The target is a YCII-related domain-containing protein from Candidatus Marinimicrobia.

Target sequence: MQKQTFIYQLKPTRPAMVDTPTEAEISVISNHFEYLKNLLDHDQLILAGRTEGAEFGIVIFEANDENAAKTIMEHDPAILNHVMIGELFPYRLALWRRH

Starting nanobody and first working design, numbered sequentially along the chain: QVQLQESGGGLVQAGGSLRLSCAASGSLSSFNVLGWYRQAPGKQRELVAVIMGSTASYADSVKGRFTISRDNAKNTVYLQMDSLRPEDTAVYYCNALKLGRNFADYWGQGTQVTVSS

Predicted structure:
């Protein structure tokens, strides 16, 4: 089965969430982390993280095609509940320090 | 190849309820993420509910009114839709995602839900 690499970039919909998140936002972000961990546990996720100031996050992952990648992004609780806005791109994984 | 078949759609008055079913031709327990999408005429398809393990998430527009569940013994995913509104009128699609080495993304053919005022 051929796999391709994709990235989606995440930005907060409400800038104040970075410093003063609501209880609802905290809950959605917790589910978002568990979703990404599930992707990692099943070897779909390559890397996820955010800038230290939370200006944006990234999710780098594998999928069979762009439609499947879009489905994976849409299932992210942060996207579903509009805590974050996501933008998906095909991604070329050029350099990786180890492993 | 797994097939998904939706059923339970139809015409219902506003405030009413429907339960959609999505039957899988294979074992449902092999799917990691299950969801329901809908598409109204002239609009983009949108995810309304998703379940991963025991955790369910819902779009804001349906939260509190819709409930996703799964029955692995019957290989079926359900969407219980309560307090229906005319804005819920759409074709509803079942989606199943198998993660990992045997990655697969399956879709049903859809079932029409029409909510009259």
């Amino acid at each position: 089965m051929q796999k391709q690499t994709f990235i989606y970039q995440l930005k907060p919909t409400r800038p104040a969430m970075v410093d003063t998140p609501t209880e609802a936002e905290i809950s959605v972000i917790s589910n978002h982390f568990e979703y990404l961990k599930n992707l990692l546990d099943h070897d779909q996720l390559i890397l996820a993280g955010r800038t230290e100031g939370a200006e944006f996050g990234i999710v780098i992952f594998e999928a069979n095609d762009e439609n499947a990648a879009k489905t994976i992004m849409e299932h992210d609780p942060a996207i579903l509940n509009h805590v974050m806005i996501g933008e998906l791109f095909p991604y070329r994984l050029a350099l990786w320090r180890r492993h | 190849q797994v097939q998904l078949q939706e059923s339970g759609g139809g015409l219902v008055q506003a405030g009413g309820s429907l339960r959609l079913s999505c039957a899988a031709s294979g074992s449902l327990s092999s799917f990691n993420v299950l969801g329901w999408y809908r598409q109204a005429p002239g609009k983009q398809r949108e995810l309304v509910a998703v379940i991963m393990g025991s955790t369910a998430s819902y779009a804001d527009s349906v939260k509190g009114r819709f409930t996703i569940s799964r029955d692995n013994a019957k290989n079926t995913v359900y969407l219980q839709m309560d307090s229906l509104r005319p804005e819920d009128t759409a074709v509803y699609y079942c989606n199943a995602l198998k993660l990992g080495r045997n990655f697969a993304d399956y879709w049903g053919q859809g079932t029409q839900v029409t909510v009259s005022s």

Nothing here is measured experimentally; all structures and effects on binding are computational predictions.

## Mutant 1: position 99

Does L to N at position 99 enhance predicted affinity over the working design? No, it is greatly diminished. The binder's L99, in CDR3, rests against the target's L39, H42 and Q44. With asparagine there, no reliable bound arrangement emerges. A polar amide is probably a poor substitute for a hydrocarbon side chain beside the target's leucine.

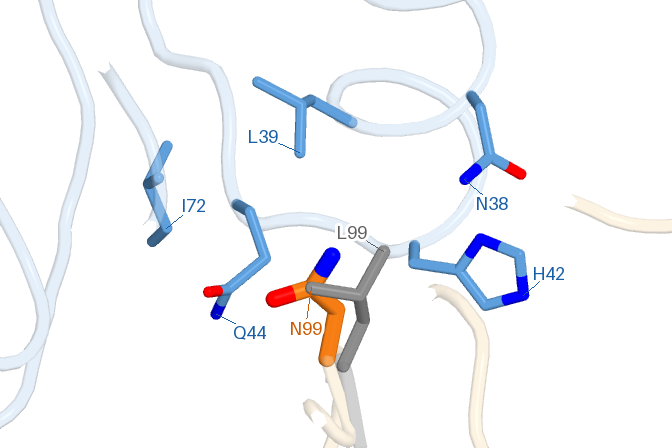
L to N at position 99, overlaid on the earlier design's pose near target L39, H42 and Q44, with the old side chain gray, the new one orange and target residues blue. Throughout, dashed lines are the polar contacts of just the one model drawn; only those that persist from model to model count as bonds in the text.

## Mutant 2: position 103

If F to L at position 103 were the only difference, would predicted binding stay the same? No, it would fall sharply. The ring of F103, in CDR3, lies against the target's Q44, N64, A68 and I72, whereas the mutant cannot be placed with confidence. Leucine is still hydrophobic but smaller, and in this version of the binder the lost surface may be hard to spare.

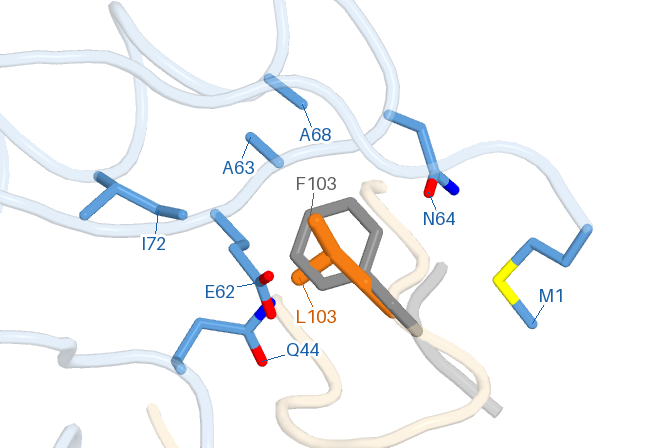
F to L at position 103, near target Q44, N64, A68 and I72.

## Mutant 3: position 58

Would Y to G at position 58 help or hurt the modelled interaction? It hurts badly, leaving the binding geometry uncertain. Y58, in CDR2, hydrogen bonds to the target's N81 through its backbone, which glycine also has, so that contact does not explain the loss. Perhaps swapping a ring for flexible glycine unsettles this part of the nanobody.

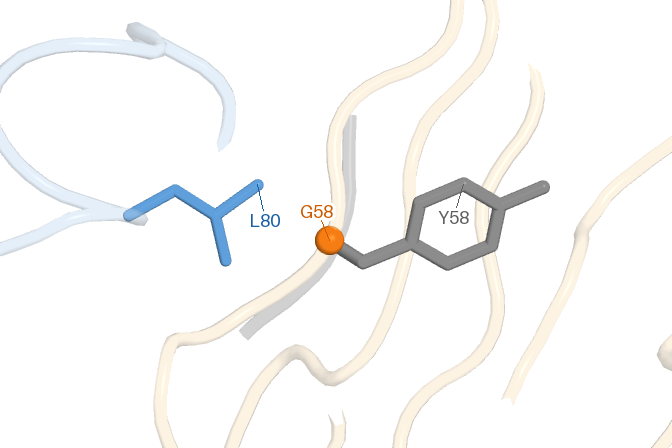
Y to G at position 58, near target L80.

## Mutant 4: position 99

Would L to Q at position 99 be a step backward? Yes, predicted binding worsens greatly. Leucine's fit against the target's L39, H42 and Q44 again gives way to an uncertain complex. Glutamine reaches farther than asparagine and fares just as poorly, suggesting that extra length cannot make up for a polar tip. The working design is still the starting sequence.

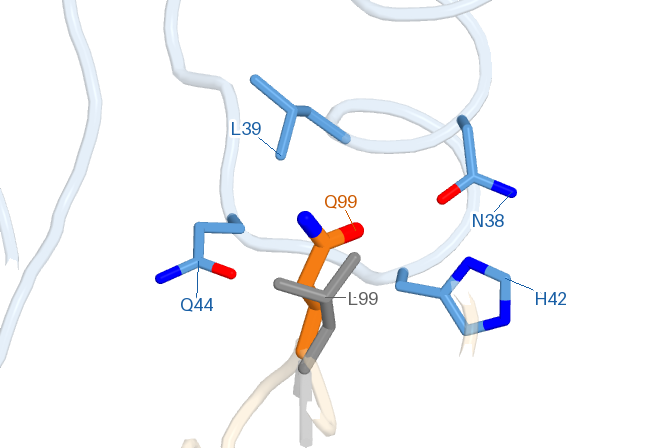
L to Q at position 99, near target L39, H42 and Q44.

## Mutant 5: position 105

Does D to V at position 105 give a binder at least as good as the working design? Yes, it surpasses it in predicted binding. D105, in CDR3, only grazes the target's N67, A68 and T71, while valine settles against A68. Exchanging a charge for a small hydrophobic group plausibly suits the methyl of that alanine. The binder's F103 also gains contact with target A63, although its D60 loses a hydrogen bond to target N81. V105 joins the working design.

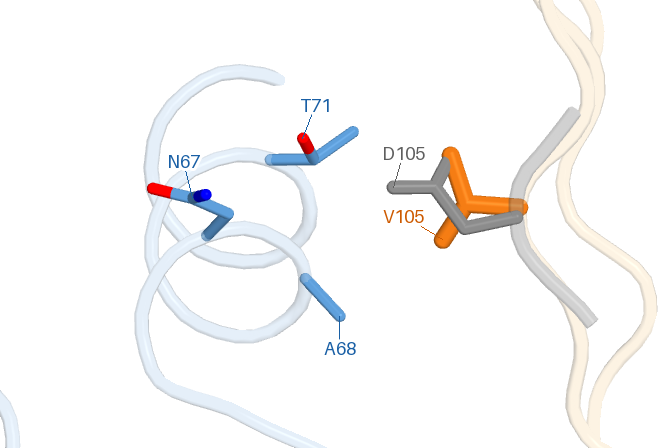
D to V at position 105, near target N67, A68 and T71.

## Mutant 6: positions 52 and 103

Is predicted binding impaired by M to S at position 52 together with F to L at position 103? No, it is about preserved. M52, in CDR2, lies against the target's E34, Y35 and N38; serine keeps the Y35 contact and hydrogen bonds to N38. L103 retains target Q44, A63 and I72, gives up A68, and makes a backbone hydrogen bond to N64.

Elsewhere, binder N32 and D60 gain hydrogen bonds to target N38 and N81, and binder S57 meets target P77. Leucine at 103 is thus tolerable in this setting, though whether S52 or the inherited V105 makes it so is unclear. Neither mutation is carried forward.

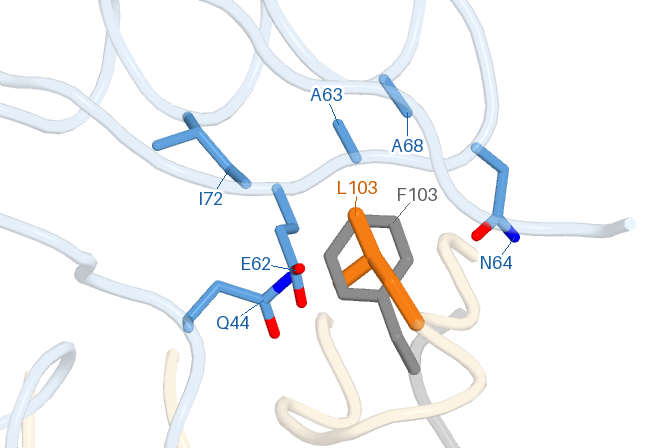
F to L at position 103, near target Q44, A63, N64 and I72.

## Mutant 7: positions 33 and 55

Do V to I at position 33 and T to I at position 55 together enhance predicted affinity? Yes, they do. In CDR1, V33 touches the target's H75, and the longer isoleucine reaches Y35 as well. In CDR2, T55 merely brushes target N31 and E34, whereas I55 sits against E34. The binder's D60 also regains its bond to target N81. Both mutations add hydrocarbon surface along a target helix, a likely benefit, but their contributions cannot be separated. Both enter the working design.

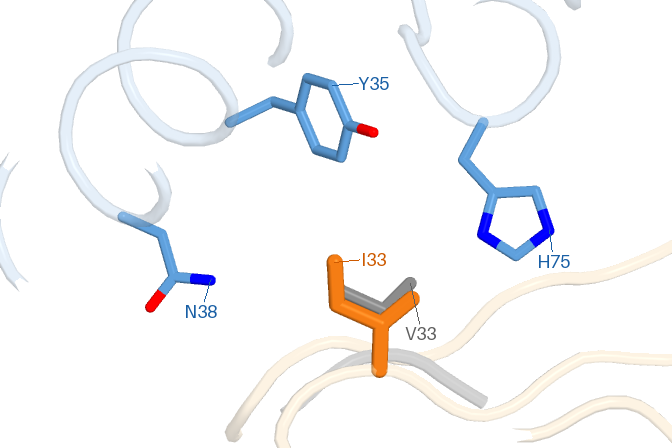
V to I at position 33, near target Y35, N38 and H75.

## Mutant 8: positions 99 and 103

If L to H at position 99 and F to H at position 103 were the only differences, would predicted binding hold steady? No, it would drop steeply. H99 keeps the target's H42 but loses L39 and Q44. H103 leaves target A63, N64, A68 and I72, lying instead against K3 and Q44 and hydrogen bonding to the backbone of D43. Nearby binder residues gain some contacts and lose others. The polar rings seem to give up the hydrophobic footing of CDR3, though neither can be blamed alone.

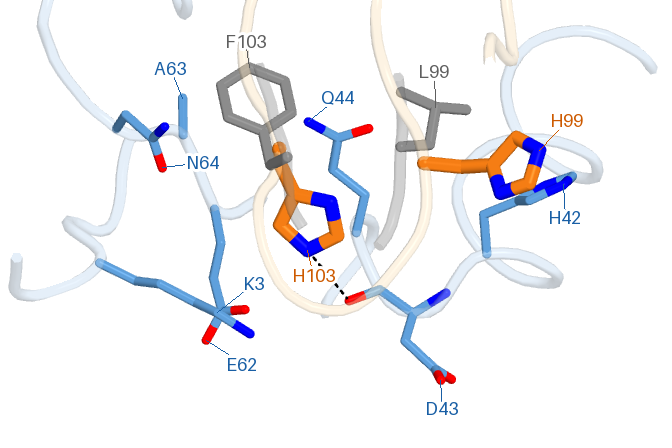
L to H at position 99 and F to H at position 103, near target K3, H42, D43 and Q44.

## Mutant 9: position 99

Would L to F at position 99 help or hurt the modelled interaction? It hurts. Phenylalanine keeps the target's L39 and H42 but trades Q44 for N38. Binder L97 picks up target I72, while binder F103 and D60 lose hydrogen bonds to target N64 and N81. The penalty is milder than with the amides, suggesting that hydrophobicity counts but the larger ring fits less well than leucine.

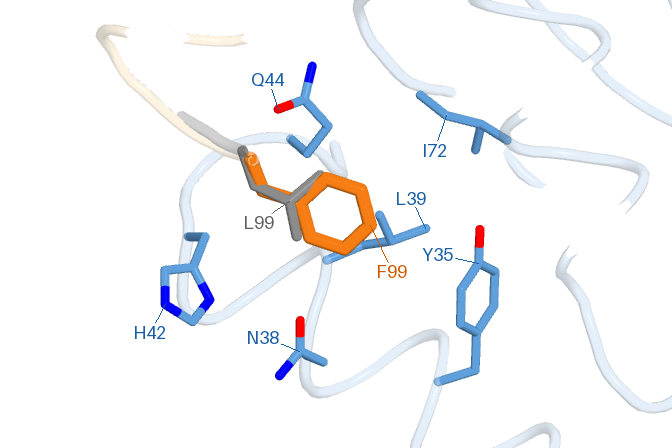
L to F at position 99, near target N38, L39, H42 and Q44.

## Mutant 10: position 99

Would L to T at position 99 set the binder back? Yes, predicted binding becomes far worse. Threonine holds on to the target's L39 but loses H42 and Q44. Binder N32 shifts its hydrogen bond from target H42 to N38, and binder F103 and D60 lose target A63 and N81, respectively. Threonine is probably too short and too polar to fill leucine's place.

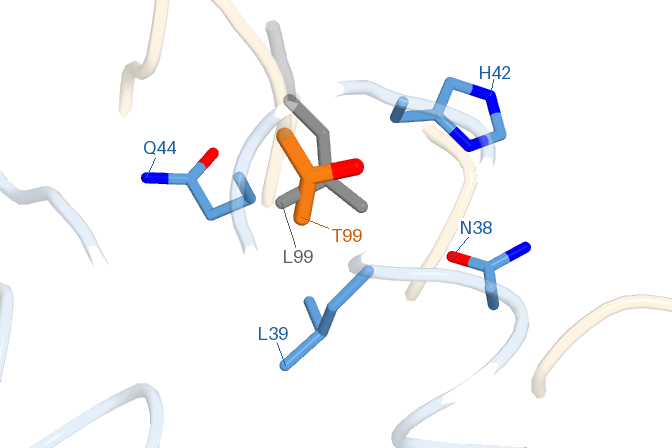
L to T at position 99, near target L39, H42 and Q44.

## Mutant 11: positions 100 and 101

Does G to R at position 100 with R to T at position 101 at least match the working design? No, its predicted binding falls short. G100, in CDR3, hydrogen bonds through its backbone to the target's K3 and Q44. Arginine keeps the Q44 bond, leans on D43 and Q44, and forms a salt bridge with E62, but brings its positive charge close to that of K3. R101 hardly meets target K3, and T101 has no lasting contact. Repulsion or lost glycine flexibility may outweigh the salt bridge, although position 101 could also contribute.

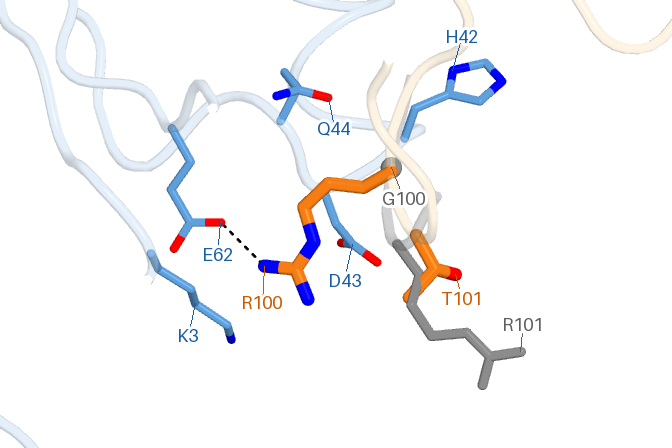
G to R at position 100 and R to T at position 101, near target K3, D43, Q44 and E62.

## Mutant 12: position 99

Is predicted binding impaired by L to I at position 99? Yes, it is. Like phenylalanine, isoleucine keeps the target's L39 and H42 and exchanges Q44 for N38. Binder N32 also stops resting against target H42. Isoleucine matches leucine in size but branches closer to the backbone, so shape appears to matter along with hydrophobicity. L99 stays.

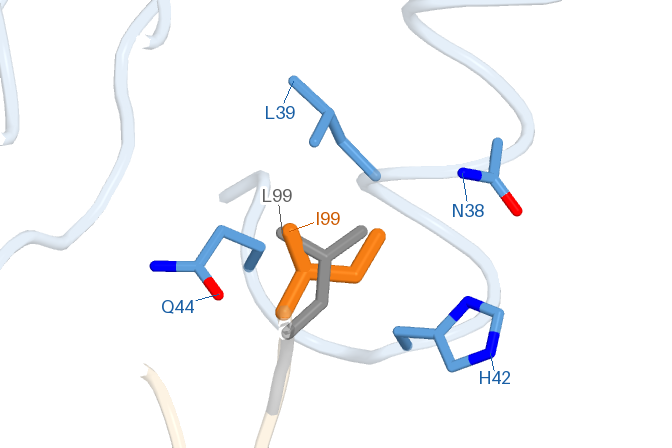
L to I at position 99, near target N38, L39, H42 and Q44.

## Mutant 13: positions 33 and 100

Do I to L at position 33 and G to L at position 100 together raise predicted affinity? No, it is much diminished. In the working design, I33 meets the target's Y35 and H75, and the G100 backbone bonds to target K3 and Q44. The mutant yields no dependable complex to compare. Altered branching at 33 or added bulk at 100 could be responsible.

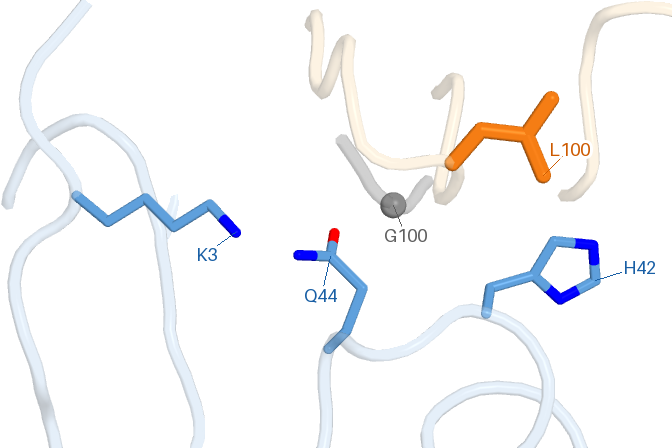
G to L at position 100, near target K3, H42 and Q44.

## Mutant 14: position 50

If V to N at position 50 were the only difference, would predicted binding remain the same? No, it would increase. V50, in CDR2, simply lies against the target's H75. Asparagine hydrogen bonds to both the side chain and the backbone of that histidine. Its amide can donate and accept hydrogen bonds, which probably satisfies polar groups that valine can only cover. The gain comes even though binder D60 loses its bond to target N81. N50 joins the working design.

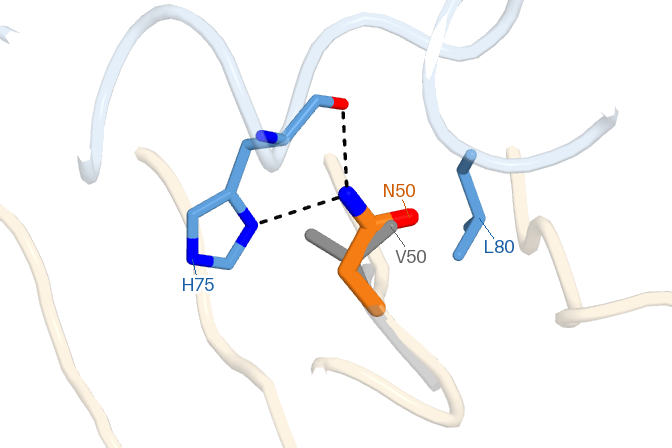
V to N at position 50, near target H75 and L80.

## Mutant 15: position 57

Would S to H at position 57 help or hurt the modelled interaction? Neither, really. S57, in CDR2, skims the target's N31, P77 and L80, while histidine presses against N31 and P77. Binder D60 recovers its bond to target N81. However, binder M52 loses target E34 and N38, and binder I55 loses target N31, so the gains and losses may cancel. S57 is retained.

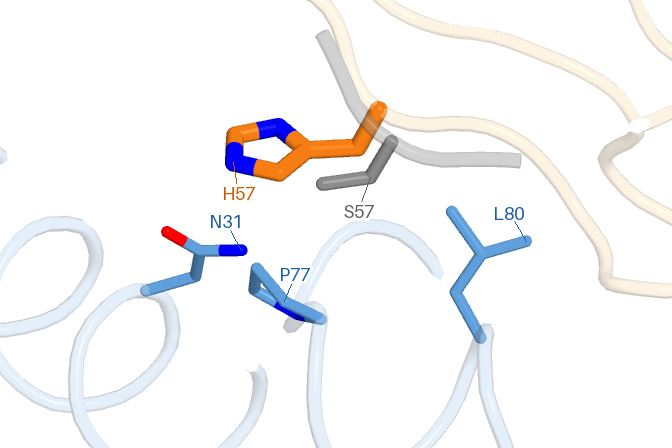
S to H at position 57, near target N31, P77 and L80.

## Mutant 16: positions 50 and 105

Would N to V at position 50 with V to P at position 105 be a step backward? Yes, a large one in predicted binding. Valine restores simple contact with the target's H75 at the cost of the hydrogen bonds. V105 touches target A68 and T71, but proline keeps only A68. Binder L99 shifts from target Q44 to N38, and binder F103 loses contact with target N64. Undoing N50 is already expected to weaken binding, and the size of the drop suggests that rigid proline adds harm by disturbing CDR3.

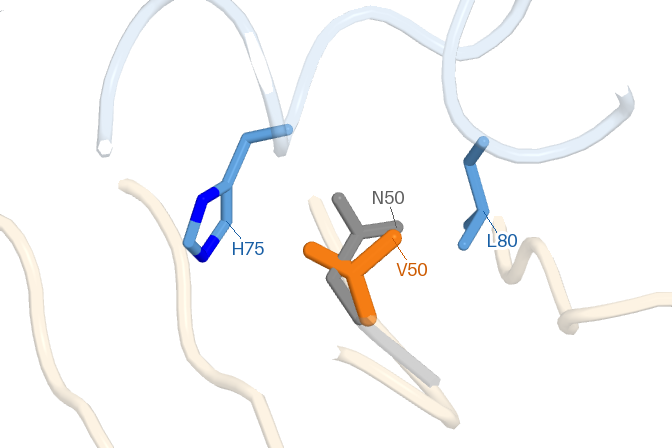
N to V at position 50, near target H75 and L80.

## Mutant 17: position 58

Does Y to F at position 58 keep up with the working design? Yes, it roughly matches it in predicted binding. The backbone hydrogen bond to the target's N81 survives, and the hydroxyl appears dispensable. Set beside the glycine mutant, this suggests that the ring or its support of the backbone is what matters. With nothing gained, Y58 remains.

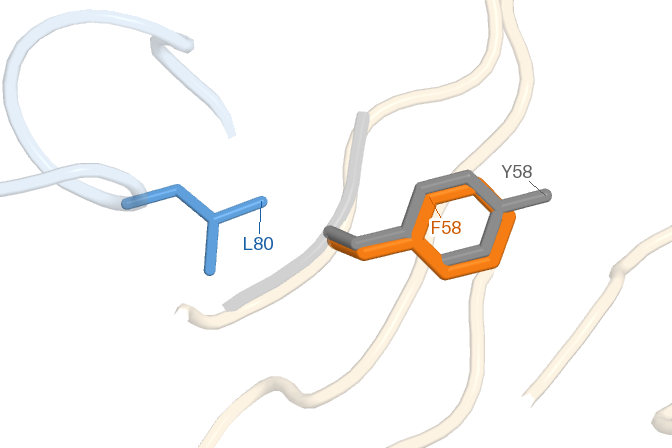
Y to F at position 58, near target L80.

## Mutant 18: position 59

Is predicted binding impaired by A to R at position 59? No, it is essentially preserved. A59, in CDR2, has only glancing contact with the target's L80 and N81, and arginine only with L80. The binder's framework Y37 gains contact with target E74, while its Y58 loses the backbone bond to target N81. Position 59 seems peripheral enough to tolerate a long, charged side chain, and the mutation is not kept.

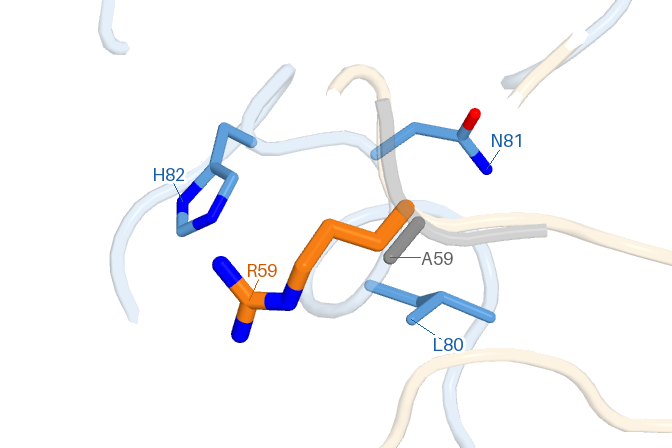
A to R at position 59, near target L80, N81 and H82.

## What this target wants

The best design carries V to I at position 33, V to N at position 50, T to I at position 55 and D to V at position 105. Its predicted binding is far better than at the start, and its interface is modelled with confidence.

Final sequence: QVQLQESGGGLVQAGGSLRLSCAASGSLSSFNILGWYRQAPGKQRELVANIMGSIASYADSVKGRFTISRDNAKNTVYLQMDSLRPEDTAVYYCNALKLGRNFAVYWGQGTQVTVSS

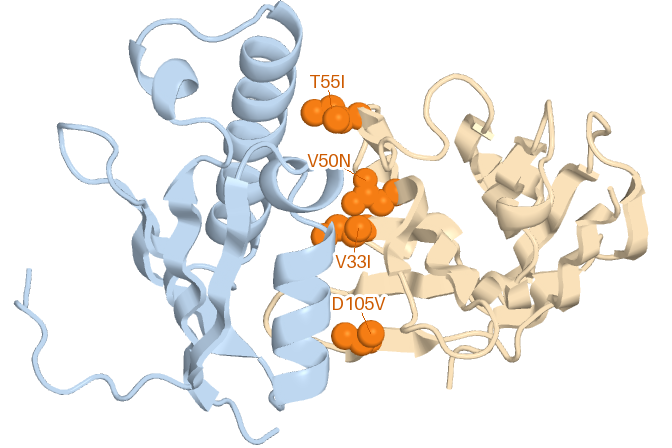
The whole final complex, with the target pale blue, the binder pale orange and side chains that differ from the start as orange spheres.

The predictions favor surrounding the target's H75 with both polar and hydrophobic partners. Binder N50 and N95 hydrogen bond to it, while I33, Y37, L47 and L97 enclose it. Nearby, binder N32 bonds to target H42, and binder Y37 to target E74. Of these binder positions, only 33 and 50 are tested by mutation.

In CDR3, they favor well-fitted hydrophobic side chains: leucine at 99 against target L39, H42 and Q44, phenylalanine at 103 against target A63, A68 and I72, and valine at 105 against target A68 and T71. Leucine at 103 holds up in only one of its two settings. Isoleucines at 33 and 55 are favored as a pair, and position 58 accepts either tyrosine or phenylalanine. Positions 57 and 59 appear more forgiving, and hydrogen bonds to target N81 come and go without tracking the outcome.

The predictions argue against every replacement tried at 99, especially polar ones, and against glycine at 58. Histidine at 103, proline at 105 and bulky residues at 100 also look risky, though each appears only alongside another mutation.